# Fitting a minibinder to a helical face of a bacterial transferase

The target, a transferase from Gammaproteobacteria (possibly just one domain of it), offers a helical face where oily and aromatic side chains lie among arginines and lysines. A binder has to cover the nonpolar surface without burying those charges unpaired.

Target sequence: MESKFQRIILRCYLAVFCYRFFKNKNIKNFGFYSVKNASKVKVMGKLNINDGVYINGKGGVIFGDNVMLSAGCKIISTGLKINDNGFENKHILKEIKIGNNVQIGAGVIVLPGINICDNVVVGAGSVVSKNILDAGVYVGNPVRKIRSFN

Starting binder, 75 residues: DDDDDDDDDDPAYRIRMFAMLLQLVMAFLDMERRKRNGEADDDDDRRFQQRVRQFAARFGISLKRARAMLRYALA

Predicted structure:
């Protein structure tokens, strides 16, 4: 399905927009994605990145081994600072840590400061607004466990 | 401290770099096509390498990085 021209366009895009990622042989690139502050994104093993993924690394992001980022998921390590009068023009930076053997489903949003432990599947469309500290399958907004793993 | 090229870029700057990298790739492929067709110019390689140097200088990146980007795009 992929034409030579389509492959060239994708590779030019990745070389310009994802410089630190395109040289990492452990990262499989399955489409157009966006990474901000790639130097603050650490990939400790194999990472699969699908089309439409957005990673904001400004607060730091750590991926373990065998991590799948399904189409359109968003890993966001920063947000606007909020007080009693609304929001401020200052960012809160909170590191995201994702463990080993983790599948982040399509369209999932992972919020600043979230820790996801090993052996987790996050169902498509979920919002991870609290830590996931036990292996299992999680869905919803906010996420709730629907199946445990050993 | 190699992280300053991720945050400070105007989106238009990266789009311009993408467009020019694509133009370099297409020029290289055209040069290769002309070589296969017996239409090669003796100065093709020299002019192409000058364009690669100009690309690197225009966007403030090392020649090594520009060549790595080109090799990746052509692989």

The binder meets this face with its first and third helices and an aspartate-rich N-terminal tail. All structures and outcomes here are computed predictions, untested by experiment. Each variant is compared with the current lead, initially the starting binder, and a change is carried forward only if it ranks better.

## R14K

In the binder's first helix, Arg14 hydrogen-bonds to the backbone of target Val16 and rests against target Phe17. What happens when lysine supplies the positive charge?

The variant ranks about the same. Lys14 lies against both residues without the hydrogen bond, suggesting that this bond is dispensable.

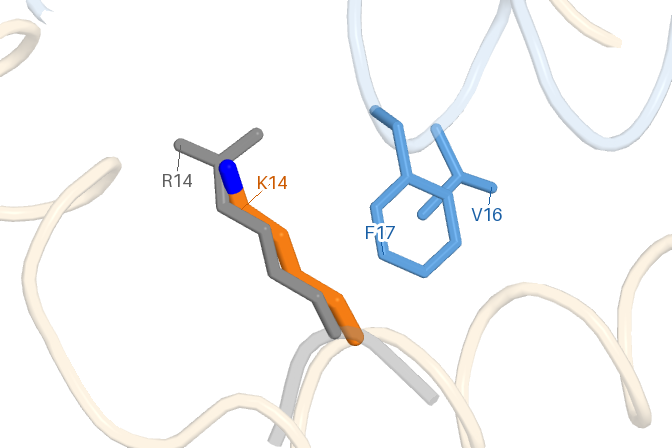
R14K beside target Val16 and Phe17, with the old side chain gray, the new one orange and target residues blue. The close-ups each come from a single predicted structure, whose polar contacts are dashed; the description keeps to bonds found in a majority of the models.

## D6L

Asp6, in the binder's tail, only grazes target Asn37, Ala38 and Ser39. How does an oily leucine fare here?

Predicted binding is essentially unchanged. Leu6 finds no lasting partner, so it probably buries little of its surface.

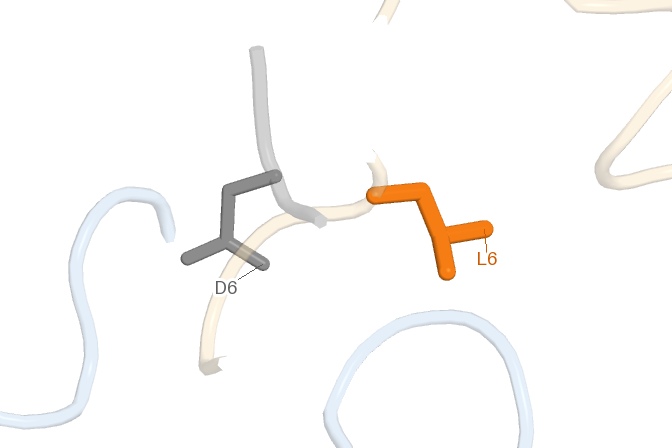
D6L, with the old binder laid onto the new pose and no target residue close enough to draw.

## R65L

Arg65, in the binder's third helix, leans on target Tyr19. What comes of trading its charge for a shorter, nonpolar side chain?

The ranking holds steady. Leu65 touches target Phe22 instead, apparently exchanging one aromatic neighbor for another of similar value.

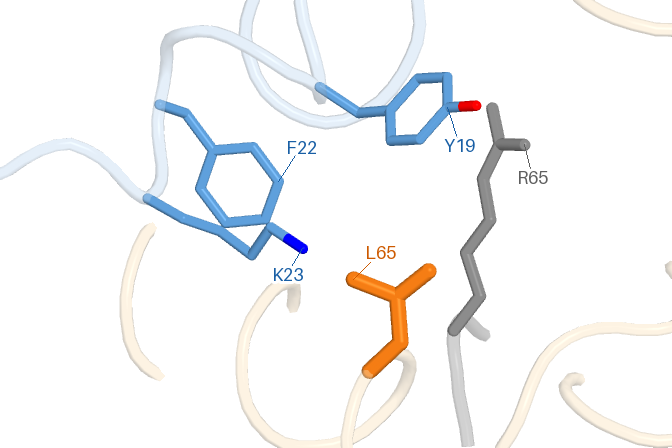
R65L near target Tyr19, Phe22 and Lys23.

## R14Q

Binder Arg14 still sits against target Val16 and Phe17. Does it matter if glutamine removes the charge?

This variant is level with the current lead. Like lysine, Gln14 contacts both residues, so the carbon stem common to all three side chains may count for more than the tip.

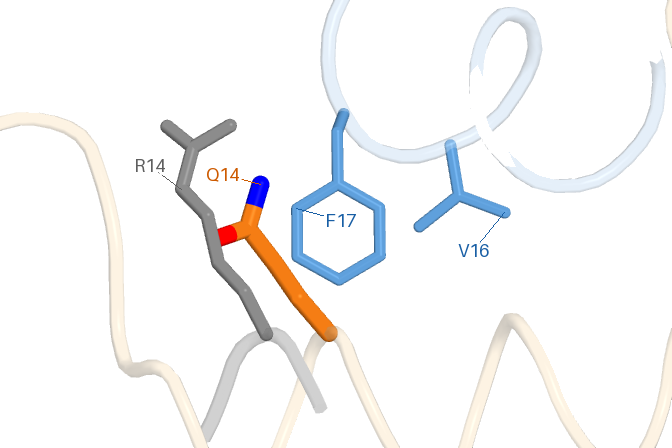
R14Q beside target Val16 and Phe17.

## L22I

Leu22, in the binder's first helix, covers target Cys12. What does moving the side chain's branch closer to the backbone do?

It makes no appreciable difference to the rank. Ile22 touches target Ile9 as well as Cys12, binder Phe18 reaches target Phe17, and binder Asp5 hydrogen-bonds to target Asn37 and Ser39. Either isomer seems to suit this oily patch, and the extra contacts bring no evident benefit.

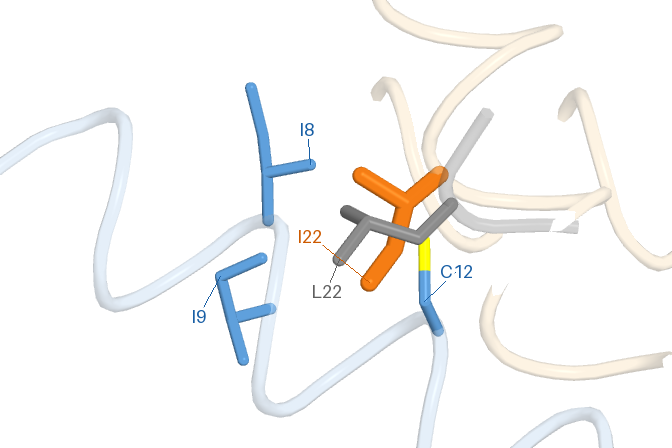
L22I among target Ile8, Ile9 and Cys12.

## D2Q

Asp2, in the binder's tail, forms a salt bridge and a backbone hydrogen bond with target Arg20. How does neutral glutamine compare?

The two are expected to bind about equally well, although Gln2 keeps no regular contact. An ion pair on a flexible tail may be worth little when water competes for both partners.

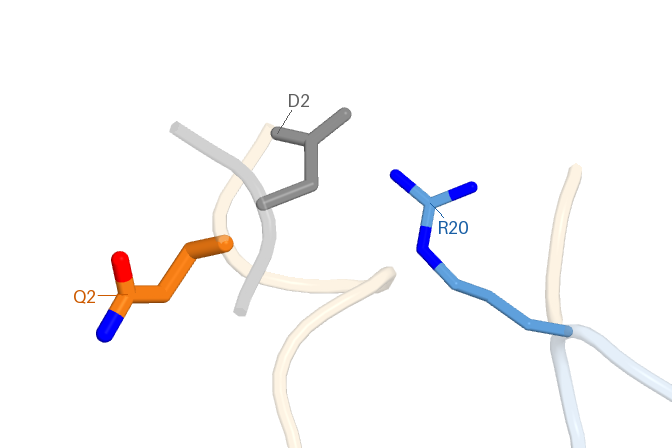
D2Q with target Arg20.

## D3T

The binder's neighboring Asp3 brushes target Arg20 and Lys40. What follows when small, uncharged threonine replaces it?

The variant ranks neither better nor worse. Thr3 has no persistent contact, and there was probably little to lose.

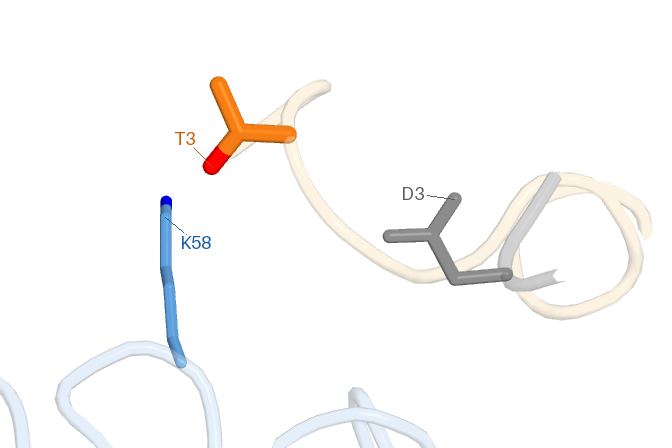
D3T with target Lys58, the old binder laid onto the new pose.

## A73G

Ala73, in the binder's third helix, lightly touches target Ile8, Arg11 and Cys12. What is the effect of deleting its methyl group?

The rank stays much as it was. Gly73 skims the same residues, while binder Leu22 picks up target Ile9 and binder Val25 picks up target Cys12. The methyl appears to contribute little.

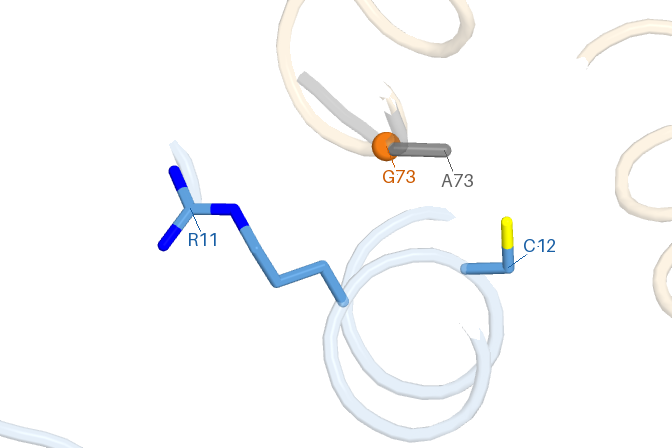
A73G beside target Arg11 and Cys12.

## A73L

Binder Ala73 can also grow toward target Ile8, Arg11 and Cys12. How does leucine do in that space?

Expected binding is comparable to the current lead's. Leu73 presses on target Arg11 and Cys12 and makes a backbone hydrogen bond with Arg11, while binder Met69 reaches target Tyr19. However, binder Val25 leaves target Ile8, and binder Ala75 loses its backbone hydrogen bond with target Arg7. The gains and losses may cancel.

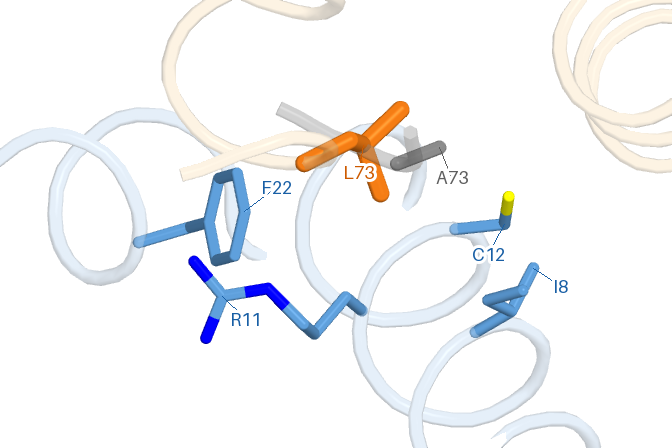
A73L among target Ile8, Arg11, Cys12 and Phe22.

## L29W

Leu29, in the binder's first helix, just reaches target Ile8. What does tryptophan's large ring system make of this spot?

The result is a near tie. Trp29 lies against target Lys4, but binder Phe18 loses target Val16. Extra bulk at this edge of the interface seems tolerated without being useful.

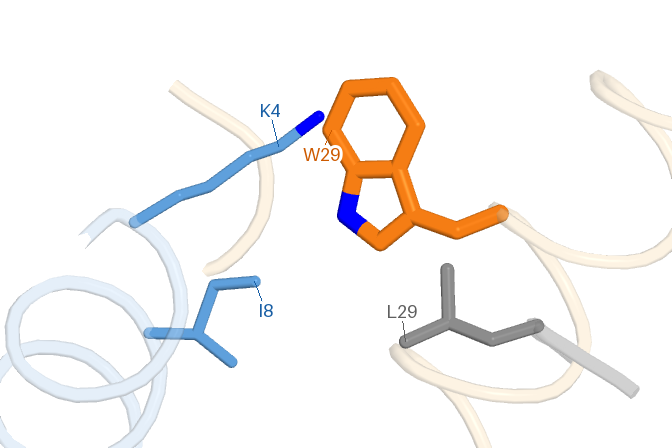
L29W near target Lys4 and Ile8.

## D6T

Binder Asp6 has only its faint contact with the target loop from Asn37 to Ser39. How does polar threonine compare?

The ranking scarcely moves. Thr6, like leucine, has no settled partner, which suggests that this position mostly faces water.

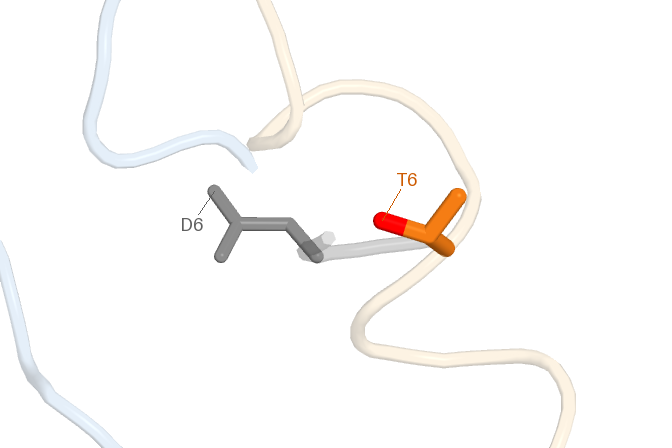
D6T, with the old binder laid onto the new pose and no target residue within drawing range.

## Y72N

Tyr72, in the binder's third helix, lies against target Arg11 and Phe22 and makes a backbone hydrogen bond with Arg11. What happens when smaller, polar asparagine replaces the ring?

The variant ranks better and becomes the current lead. Asn72 keeps the hydrogen bond and the Phe22 contact, though it no longer packs against Arg11. Binder Met69 gains target Tyr19, and binder Ala73 gains target Cys12. Tyrosine may have been too bulky for the helix to settle well.

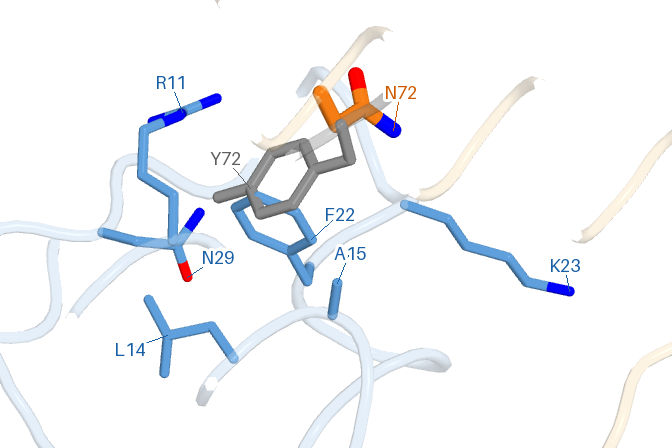
Y72N among target Arg11, Leu14, Ala15, Phe22, Lys23 and Asn29.

## D4V

In the current lead, Asp4 of the binder's tail hydrogen-bonds to target Ser39. How does valine, whose side chain cannot make that bond, fare?

Predicted binding stays about the same. Val4 merely grazes target Arg20, so the lost bond was probably of little value.

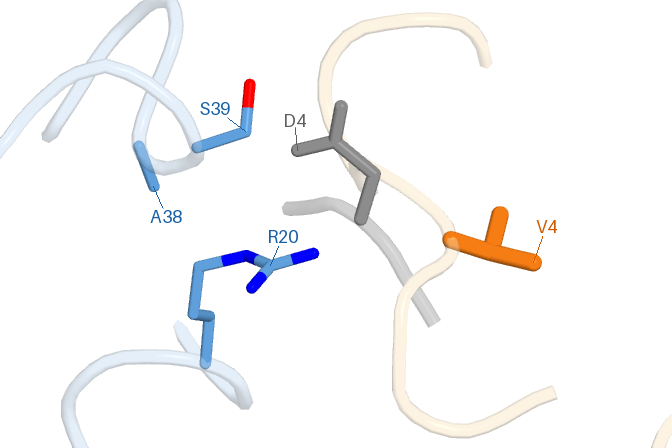
D4V near target Arg20, Ala38 and Ser39.

## N72L

Binder Asn72 touches target Phe22 and holds the backbone hydrogen bond with target Arg11. What does leucine, similar in size but nonpolar, do here?

This variant is expected to be a far stronger binder, and it takes over as the current lead. Leu72 retains the hydrogen bond and nestles against target Tyr19, Phe22 and Lys23. Binder Ala68 also meets target Tyr19, and binder Asp7 hydrogen-bonds to target Asn37, while binder Phe18 leaves target Val16 and binder Ala73 leaves target Arg11.

Two aromatic rings and a lysine's carbon stem make a largely oily niche. Leucine plausibly fills it without tyrosine's bulk or the cost of stripping water from asparagine's amide.

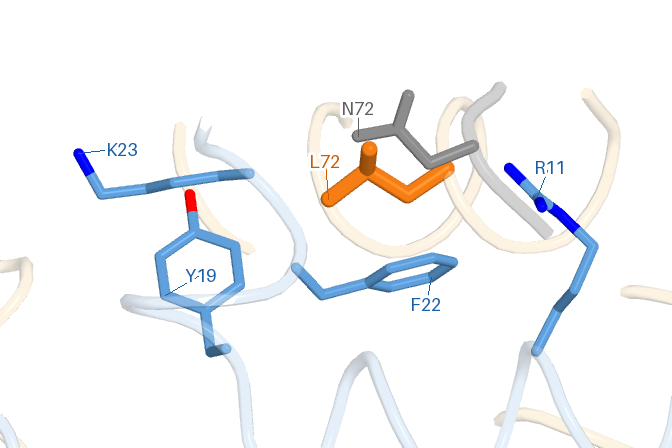
N72L among target Arg11, Tyr19, Phe22 and Lys23.

## D4N

With Leu72 in place, binder Asp4 has no consistent target contact. Does neutralizing it to asparagine matter?

The variant ranks alongside the current lead. Asn4, like valine, only brushes target Arg20, again suggesting that this position does not need its charge.

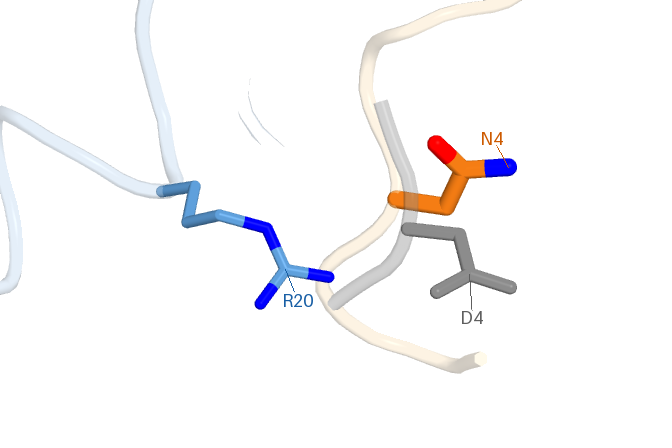
D4N with target Arg20.

## F55Y

Phe55, in the binder's second helix, makes no regular contact with the target. What does adding a hydroxyl group do?

No real shift in rank follows. Tyr55 faintly touches target Val16, binder Phe18 regains Val16, and binder Asp7 loses its hydrogen bond to target Asn37. The position is probably too peripheral to matter much.

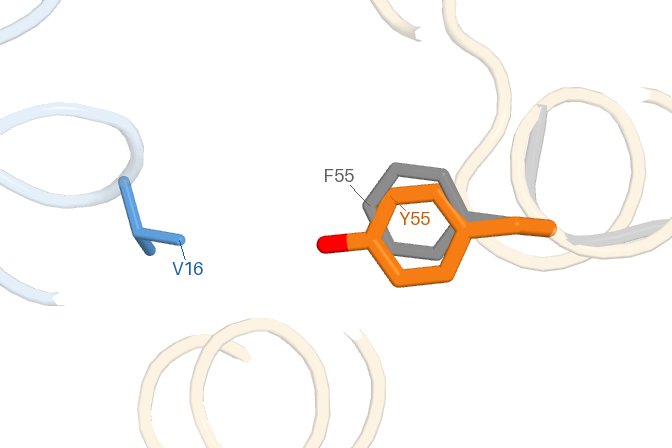
F55Y near target Val16.

## What this target wants from a binder

The best design differs from the start only by Y72L, reached through asparagine. It ranks far better than the starting binder, and its interface is predicted with confidence.

Final sequence: DDDDDDDDDDPAYRIRMFAMLLQLVMAFLDMERRKRNGEADDDDDRRFQQRVRQFAARFGISLKRARAMLRLALA

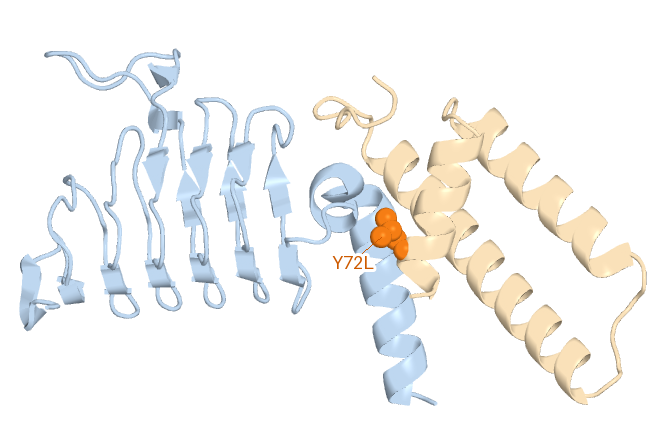
The whole final complex, with the target pale blue, the binder pale orange and the side chain that differs from the start as orange spheres.

The predictions favor a medium-sized, nonpolar side chain at binder position 72, set against target Tyr19, Phe22 and Lys23. Asparagine does less well there, and tyrosine least well of the three.

The rest of the modelled core is also largely nonpolar. Binder Met17, Phe18, Leu21, Leu22, Val25 and Met26 cover target Phe5, Ile8, Ile9, Cys12, Tyr13 and Val16. Binder Ala68, Met69 and Ala73 meet target Cys12, Ala15, Val16 and Tyr19, while binder residues 72 and 75 make backbone hydrogen bonds with target Arg11 and Arg7. Most of these positions were never varied, so their preferred chemistry is inferred from contacts alone.

Binder positions 14 and 65 accept uncharged side chains, 22 accepts isoleucine, and 73 accepts glycine or leucine. In the final model, binder Asp3 pairs with target Lys23 and binder Asp7 with target Asn37, but no tail change that was tried shifted the ranking appreciably. The predictions argue against relying on such exposed polar contacts, or on extra bulk at the rim, and favor matching size and polarity to the target's aromatic niche.